# Designing a nanobody against a TfoX N-terminal domain-containing protein

The target is a TfoX N-terminal domain-containing protein from Candidatus Glassbacteria.

Target sequence: MAWQKPSAQLSGLLAGALAGLACEMRLTFGCPAFYTPGGNLFCGVFENNIFMRLSEPDREQFLQAFPGSAAFEPMKGKPMREYVVPPPELPAELEKLELWLKRSLDYAASLPAKKKKK

Starting nanobody, numbered sequentially along the chain: QVQLQESGGGLVQAGGSLRLSCAASGSLSSINAYGWYRQAPGKQRELVAVIAFGKTDYADSVKGRFTISRDNAKNTVYLQMDSLRPEDTAVYYCNAQGIWDPDLNYWGQGTQVTVSS

Folding the sequences together gives this model.
């Protein structure tokens, strides 16, 4: 099964929505991923989807608000806990997207910092 | 910690085939991407093939000739190399990464592949 390249449109949208917030973007195999200053992943683009890390209460609220959303499951049968994939209508509504990304960032920033490499 | 051990390199005539193996051991639960890189003398190391989440991608120079695959039960990644050319001569390195964890990036010691004309 061939790897689909990450959507350039979604990648630009995410970078724009997160501009000026305390986070760092990295590319791994061309896939953008965004990290808190403490090194915790909170969102990114994989193929044609945004994925976002959310607290359990926010995930429950998100899934109710966006019935077309899905778990983030890049490996079939192994969903990544805490992550959701919004349906297409969320990226089309920039203000809502920004709100949920901020909740994602705030949650990940509350987590313990990862140890520095080396 | 993750250890990677490559095998299967050697000398082969142009047009021939080799199968490289990379056995992974150690703390593999956070590893979700494996790749093969190669480095010819005097050149920079380049990505040859990657497998992550059951999906694959290839450098243009090897597409259609090389196939990466994974045996999860054996924690082993393979590179099947067909229609080999002298330009494929290099040391081939296995790589294991946590694709969304930049601190998890491990390399094997490499295996030599030499393709004679």
């Amino acid at each position: 099964m061939a790897w689909q390249k990450p959507s350039a449109q979604l990648s630009g949208l995410l970078a724009g929505a997160l501009a000026g917030l305390a986070c760092e973007m990295r590319l791994t195999f061309g896939c953008p991923a965004f990290y808190t200053p403490g090194g915790n992943l909170f969102c990114g683009v994989f193929e044609n989807n945004i994925f976002m890390r959310l607290s359990e209460p926010d995930r429950e609220q998100f899934l109710q608000a966006f019935p077309g959303s899905a778990a983030f499951e890049p490996m079939k049968g192994k969903p990544m806990r805490e992550y959701v994939v919004p349906p297409p209508e969320l990226p089309a509504e920039l203000e809502k997207l920004e709100l949920w990304l901020k909740r994602s960032l705030d949650y990940a920033a509350s987590l313990p910092a990862k140890k520095k490499k080396k | 910690q993750v250890q990677l051990q490559e095998s299967g390199g050697g000398l082969v005539q142009a047009g021939g085939s080799l199968r490289l193996s990379c056995a992974a051991s150690g703390s593999l639960s956070s590893i979700n991407a494996y790749g093969w890189y190669r480095q010819a003398p005097g050149k920079q190391r380049e990505l040859v093939a990657v497998i992550a989440f059951g999906k694959t991608d290839y450098a243009d120079s090897v597409k259609g000739r090389f196939t990466i695959s994974r045996d999860n039960a054996k924690n082993t990644v393979y590179l099947q190399m067909d229609s080999l050319r002298p330009e494929d001569t290099a040391v081939y390195y296995c790589n294991a990464q946590g694709i969304w964890d930049p601190d998890l990036n491990y390399w094997g010691q490499g295996t030599q592949v030499t393709v004679s004309s």

Every structure and binding effect described here is computed, and none has been measured.

## CDR3 and its neighbors

Q: The binder's Trp100 lies against target Leu41, Phe46, Phe51, Phe72, Pro74 and Met80, with a backbone hydrogen bond to Tyr35. What happens with leucine in place of Trp100?

A: Predicted affinity decreases, and the parent sequence stays. The modelled complex is too uncertain to assign contacts, but leucine is probably too small for this broad hydrophobic pocket.

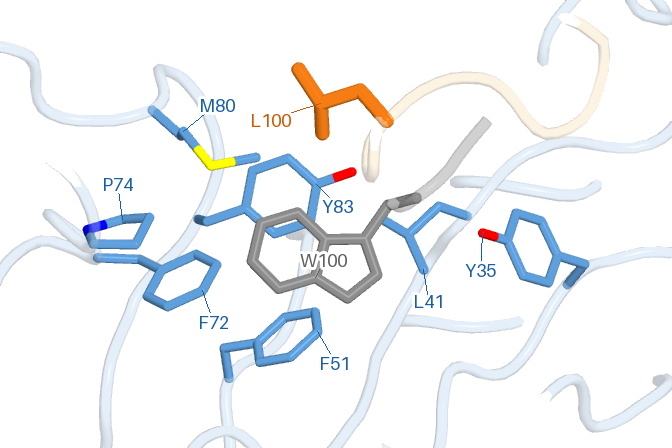
Leucine in place of Trp100 near target Tyr35, Leu41, Phe51, Phe72, Pro74, Met80 and Tyr83, with the old side chain gray, the new one orange and target residues blue. Dashes in these pictures mark polar contacts in a single prediction; the text goes by what most predictions agree on, which may be fewer bonds.

Q: Binder Ile99 touches target Trp3, Thr28 and Phe29, with a backbone hydrogen bond to Thr28. How does methionine fare here?

A: The swap is predicted to improve binding and joins the parent sequence. Met99 keeps Trp3, Thr28 and the hydrogen bond, trading Phe29 for Cys31 and Phe46. Its flexible, unbranched chain may reach further into the hydrophobic surface.

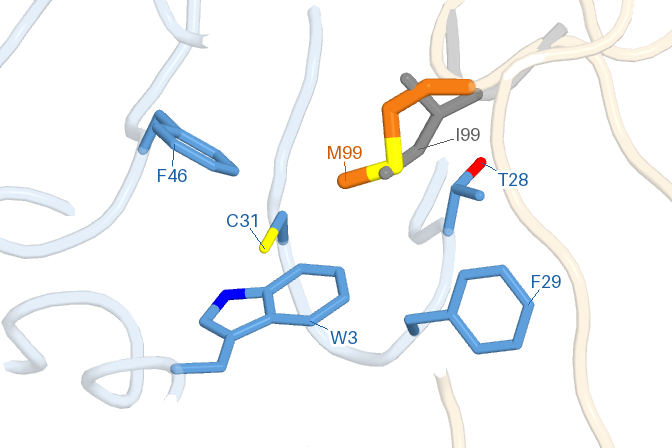
Methionine in place of Ile99, with target Trp3, Thr28, Phe29, Cys31 and Phe46.

Q: Binder Gln97 rests on target Phe29. What does tyrosine in its place do?

A: It comes out behind in the prediction and is dropped. Tyr97 touches both Thr28 and Phe29, but the binder's Ala33 and Tyr37 lose contact with Phe29. The rigid ring may disturb how those neighbors surround it.

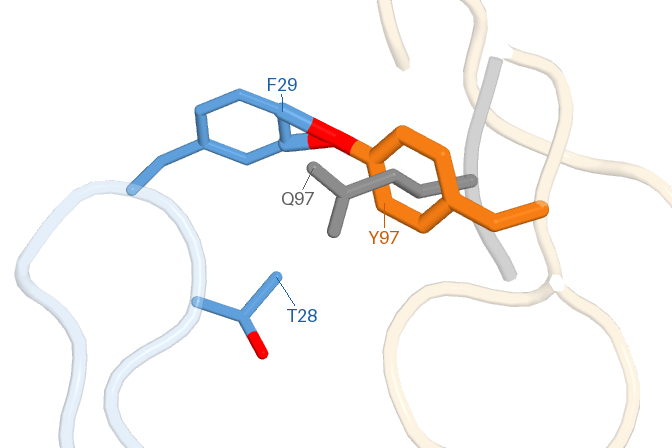
Tyrosine in place of Gln97, with target Thr28 and Phe29.

## Positions in CDR2 and CDR3

Q: Binder Gly54 only grazes target Met1 and Met75. What follows from phenylalanine in place of Gly54?

A: Predicted affinity falls, so glycine stays. The ring makes no substantial contact, and binder Lys55 no longer nestles against target Glu47. A side chain here may strain the CDR2 turn.

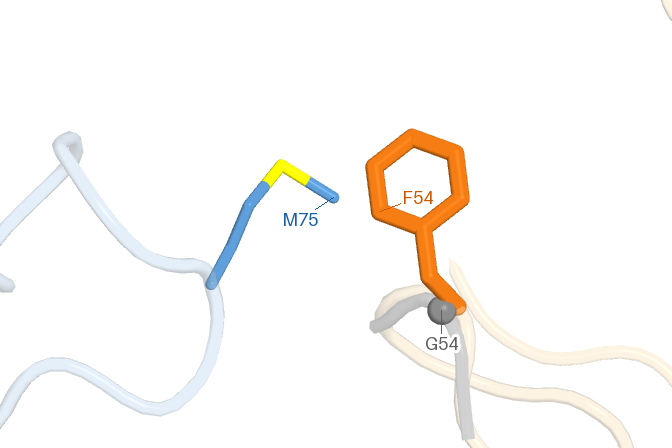
Phenylalanine in place of Gly54, with target Met75.

Q: Binder Gln97 still contacts target Phe29. How does arginine in its place compare?

A: Arginine comes out ahead in the prediction and is carried forward. Like tyrosine, it reaches Thr28 as well as Phe29, but its neighbors keep their contacts. A long, flexible chain seems easier to accommodate than a ring.

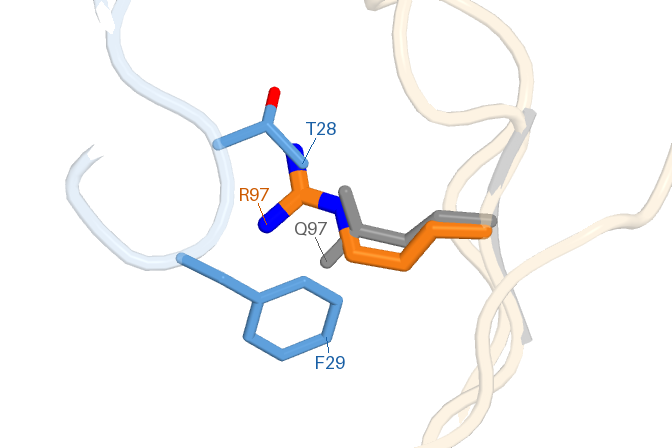
Arginine in place of Gln97, with target Thr28 and Phe29.

Q: What about leucine in place of binder Gly54, which skims target Met1 and Met75?

A: This is predicted to impair binding and is discarded. Leu54 does settle against Met75, while binder Asp57 gains target Trp3 and binder Met99 gains Phe29. These contacts do not explain the decline, but both swaps at 54 suggest that the turn needs glycine's backbone freedom.

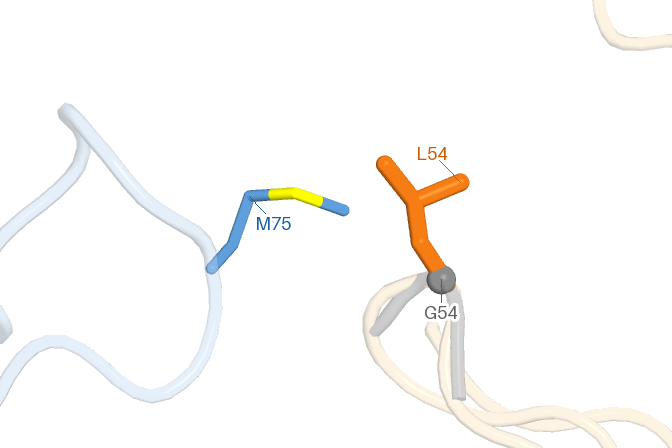
Leucine in place of Gly54, with target Met75.

Q: This round puts tyrosine in place of binder Phe53, which touches target Phe46, Pro74 and Met75, and leucine in place of Pro102, which touches target Arg26 and Tyr35. What results?

A: The pair comes out behind in the prediction, and neither swap is kept. Both positions retain their partners. Among other shifts, binder Trp100 gains target Cys31 but loses Phe72 and Pro74. Removing proline might loosen CDR3, though neither swap can be blamed alone.

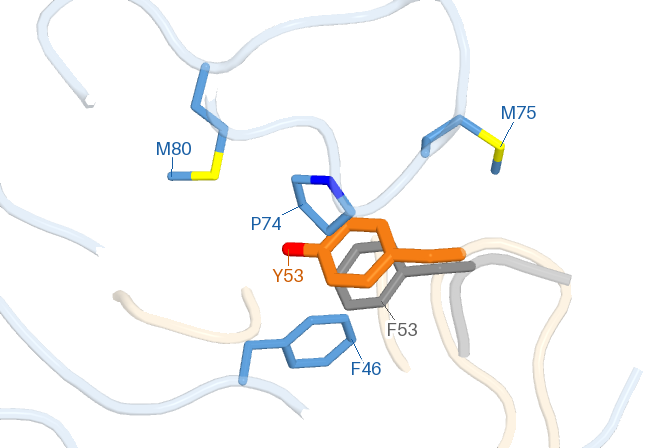
Tyrosine in place of Phe53, with target Phe46, Pro74, Met75 and Met80.

Q: Binder Asp57 forms a salt bridge with target Lys5, and Trp100 occupies the hydrophobic pocket. What happens with glycine in place of Asp57 and phenylalanine in place of Trp100?

A: Predicted affinity drops sharply, and the parent sequence stands. No reliable binding arrangement emerges. Given the leucine result, shrinking Trp100 is a plausible cause, but this round cannot separate the swaps.

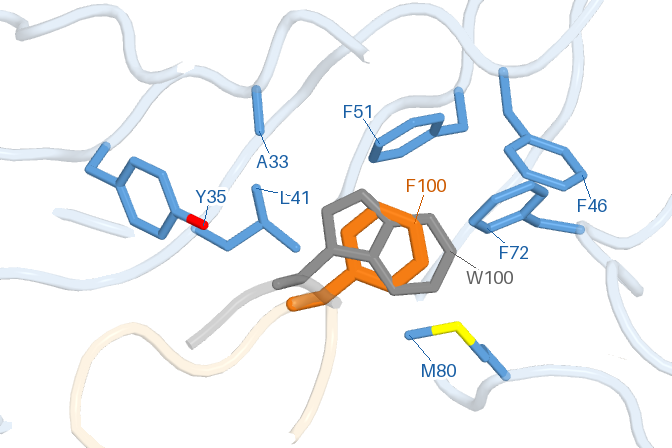
Phenylalanine in place of Trp100, with target Ala33, Tyr35, Leu41, Phe46, Phe51, Phe72 and Met80.

## CDR2 and the target's N-terminus

Q: Binder Ala52 touches target Trp3. What does isoleucine in its place do?

A: Predicted affinity increases, and Ile52 enters the parent sequence. It contacts Trp3, Phe29 and Phe46, probably filling space between these aromatic residues. Nearby contacts rearrange: binder Val50 and Met99 lose Trp3, for example, while Asp57 gains it.

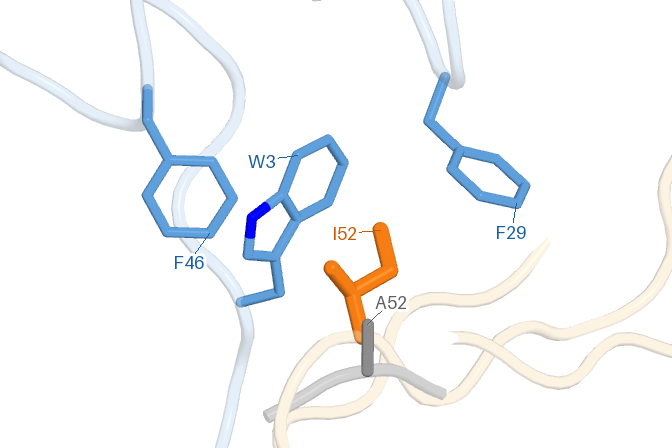
Isoleucine in place of Ala52, with target Trp3, Phe29 and Phe46.

Q: Binder Lys55 lies along target Met1 and Trp3 and forms a salt bridge with Glu47. How does tyrosine fare here?

A: It falls far behind in the prediction, so lysine remains. Tyr55 keeps Met1 and Trp3 and adds Ala2, but the salt bridge is gone. That charge pair appears to be worth much more than the added contacts here and elsewhere.

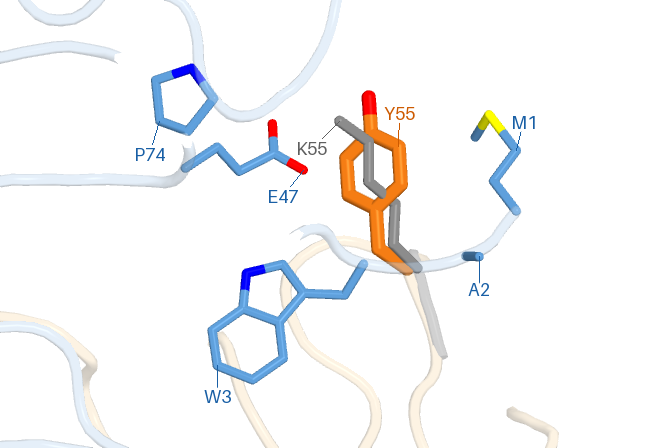
Tyrosine in place of Lys55, with target Met1, Ala2, Trp3, Glu47 and Pro74.

## Around target Arg26, Phe46 and Trp3

Q: In the current parent sequence, Pro102 leans on target Arg26. What is the effect of arginine in place of Pro102?

A: The prediction is essentially unchanged, and proline is retained. Arg102 still touches Arg26, bringing like charges together. The flexible side chains may limit the repulsion while staying in contact.

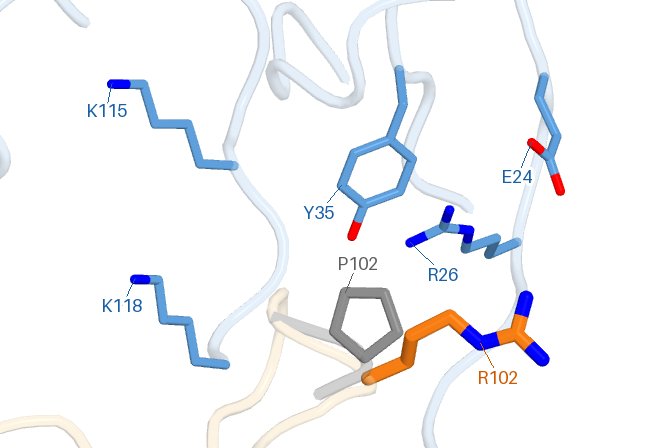
Arginine in place of Pro102, with target Glu24, Arg26, Tyr35, Lys115 and Lys118.

Q: Binder Phe53 touches target Phe46, Pro74 and Met75, while Asp57 touches Trp3 and pairs with Lys5. What comes of tyrosine in place of Phe53 together with glycine in place of Asp57?

A: Together they are predicted to improve binding, and both are carried forward. Tyr53 keeps the same partners, while Gly57 gives up the salt bridge and only brushes Trp3. Elsewhere, binder Tyr37 gains target Phe29, Val50 regains Trp3 and Arg97 hydrogen-bonds to Thr28, although Met99 and Trp100 shed some contacts. The binder may seat itself more favorably, but neither swap can be credited alone.

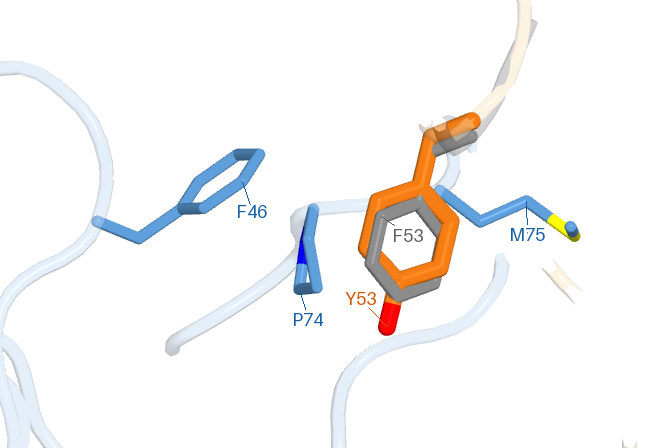
Tyrosine in place of Phe53, with target Phe46, Pro74 and Met75.

Q: Binder Tyr53 now covers target Phe46, Pro74 and Met75. How does methionine in its place compare?

A: Predicted affinity decreases, so tyrosine stays. Met53 touches the same residues, while binder Trp100 trades target Cys31 and Ala33 for Pro74. A flat aromatic ring probably fits this patch better than a flexible chain.

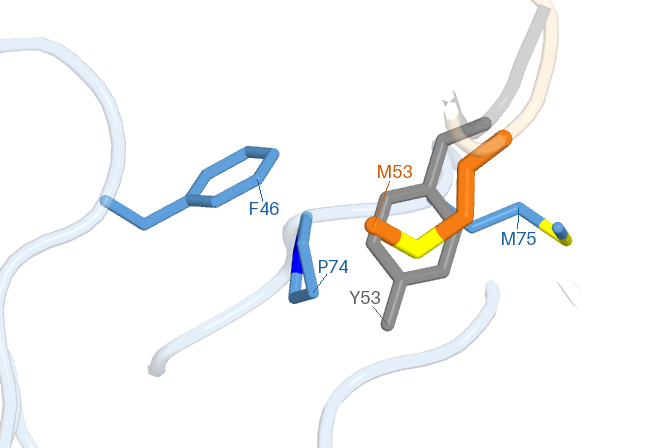
Methionine in place of Tyr53, with target Phe46, Pro74 and Met75.

Q: Binder Thr56 makes backbone-to-backbone hydrogen bonds with target Met1 and Trp3. What happens with methionine here?

A: The two come out about level in the prediction, and threonine is kept. Met56 makes the same bonds, which likely explains the tolerance, since they do not involve the side chain.

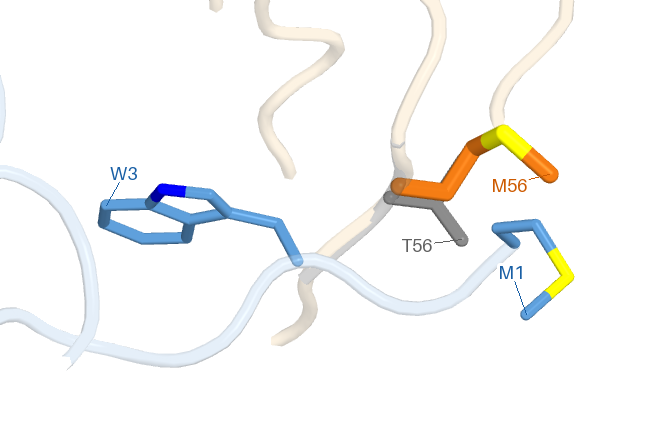
Methionine in place of Thr56, with target Met1 and Trp3.

## CDR3 and the target's Arg26 to Phe29 stretch

Q: Binder Pro102 now touches target Arg26 and Tyr35. What does aspartate in its place do?

A: The swap is predicted to impair binding and is not adopted. Asp102 forms a salt bridge with Arg26 but no longer lies against it or Tyr35, and binder Arg97 loses its hydrogen bond to target Thr28. Since arginine was tolerated, close contact seems to matter more here than complementary charge.

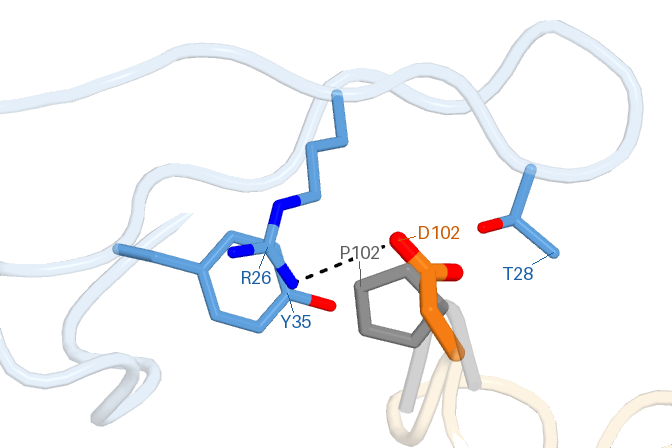
Aspartate in place of Pro102, with target Arg26, Thr28 and Tyr35.

Q: Binder Arg97 touches target Thr28 and Phe29 and hydrogen-bonds to Thr28. What follows from serine in its place?

A: Predicted affinity decreases steeply, and arginine stays. Ser97 touches only Phe29, and binder Met99 loses its packing against Thr28 while gaining Phe29 and Phe46. Serine is probably too short to hold this stretch of the target.

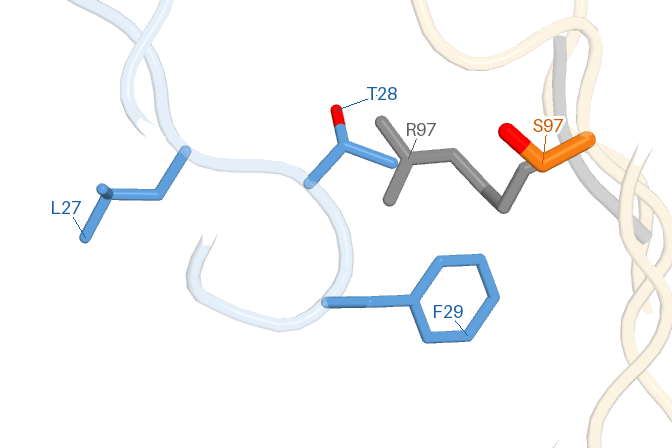
Serine in place of Arg97, with target Leu27, Thr28 and Phe29.

## The complete interface

The best design carries Ile52, Tyr53, Gly57, Arg97 and Met99. It comes out far ahead of the starting nanobody in the prediction, with a confidently modelled interface.

Final sequence: QVQLQESGGGLVQAGGSLRLSCAASGSLSSINAYGWYRQAPGKQRELVAVIIYGKTGYADSVKGRFTISRDNAKNTVYLQMDSLRPEDTAVYYCNARGMWDPDLNYWGQGTQVTVSS

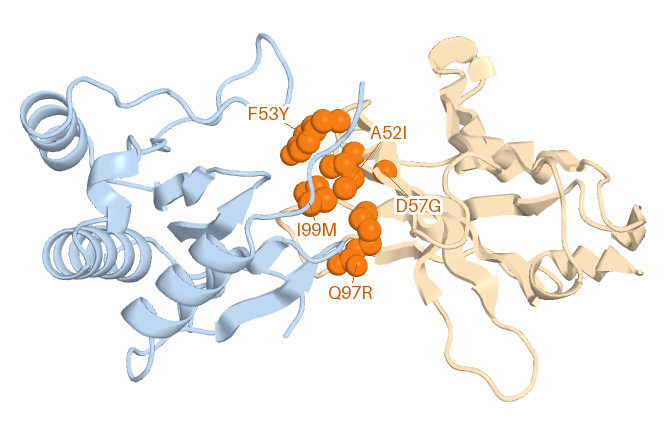
The whole final complex, with the target pale blue, the binder pale orange and side chains that differ from the start as orange spheres.

The predictions favor a binder that fills the pocket around target Leu41, Phe46, Phe51 and Phe72 with tryptophan at 100. They also favor flexible methionine at 99, branched hydrophobic isoleucine at 52 between target Trp3, Phe29 and Phe46, and an aromatic ring at 53 against target Pro74 and Met75.

Among polar contacts, they favor lysine at 55 pairing with target Glu47 and arginine at 97 reaching target Thr28. Position 56 bonds through its backbone and accepts threonine or methionine. The salt bridge from 57 appears dispensable, at least alongside Tyr53.

The predictions argue against shrinking Trp100, removing the charge at 55, placing a ring or a short side chain at 97, adding bulk at Gly54, or trading Pro102's close contacts for aspartate's salt bridge.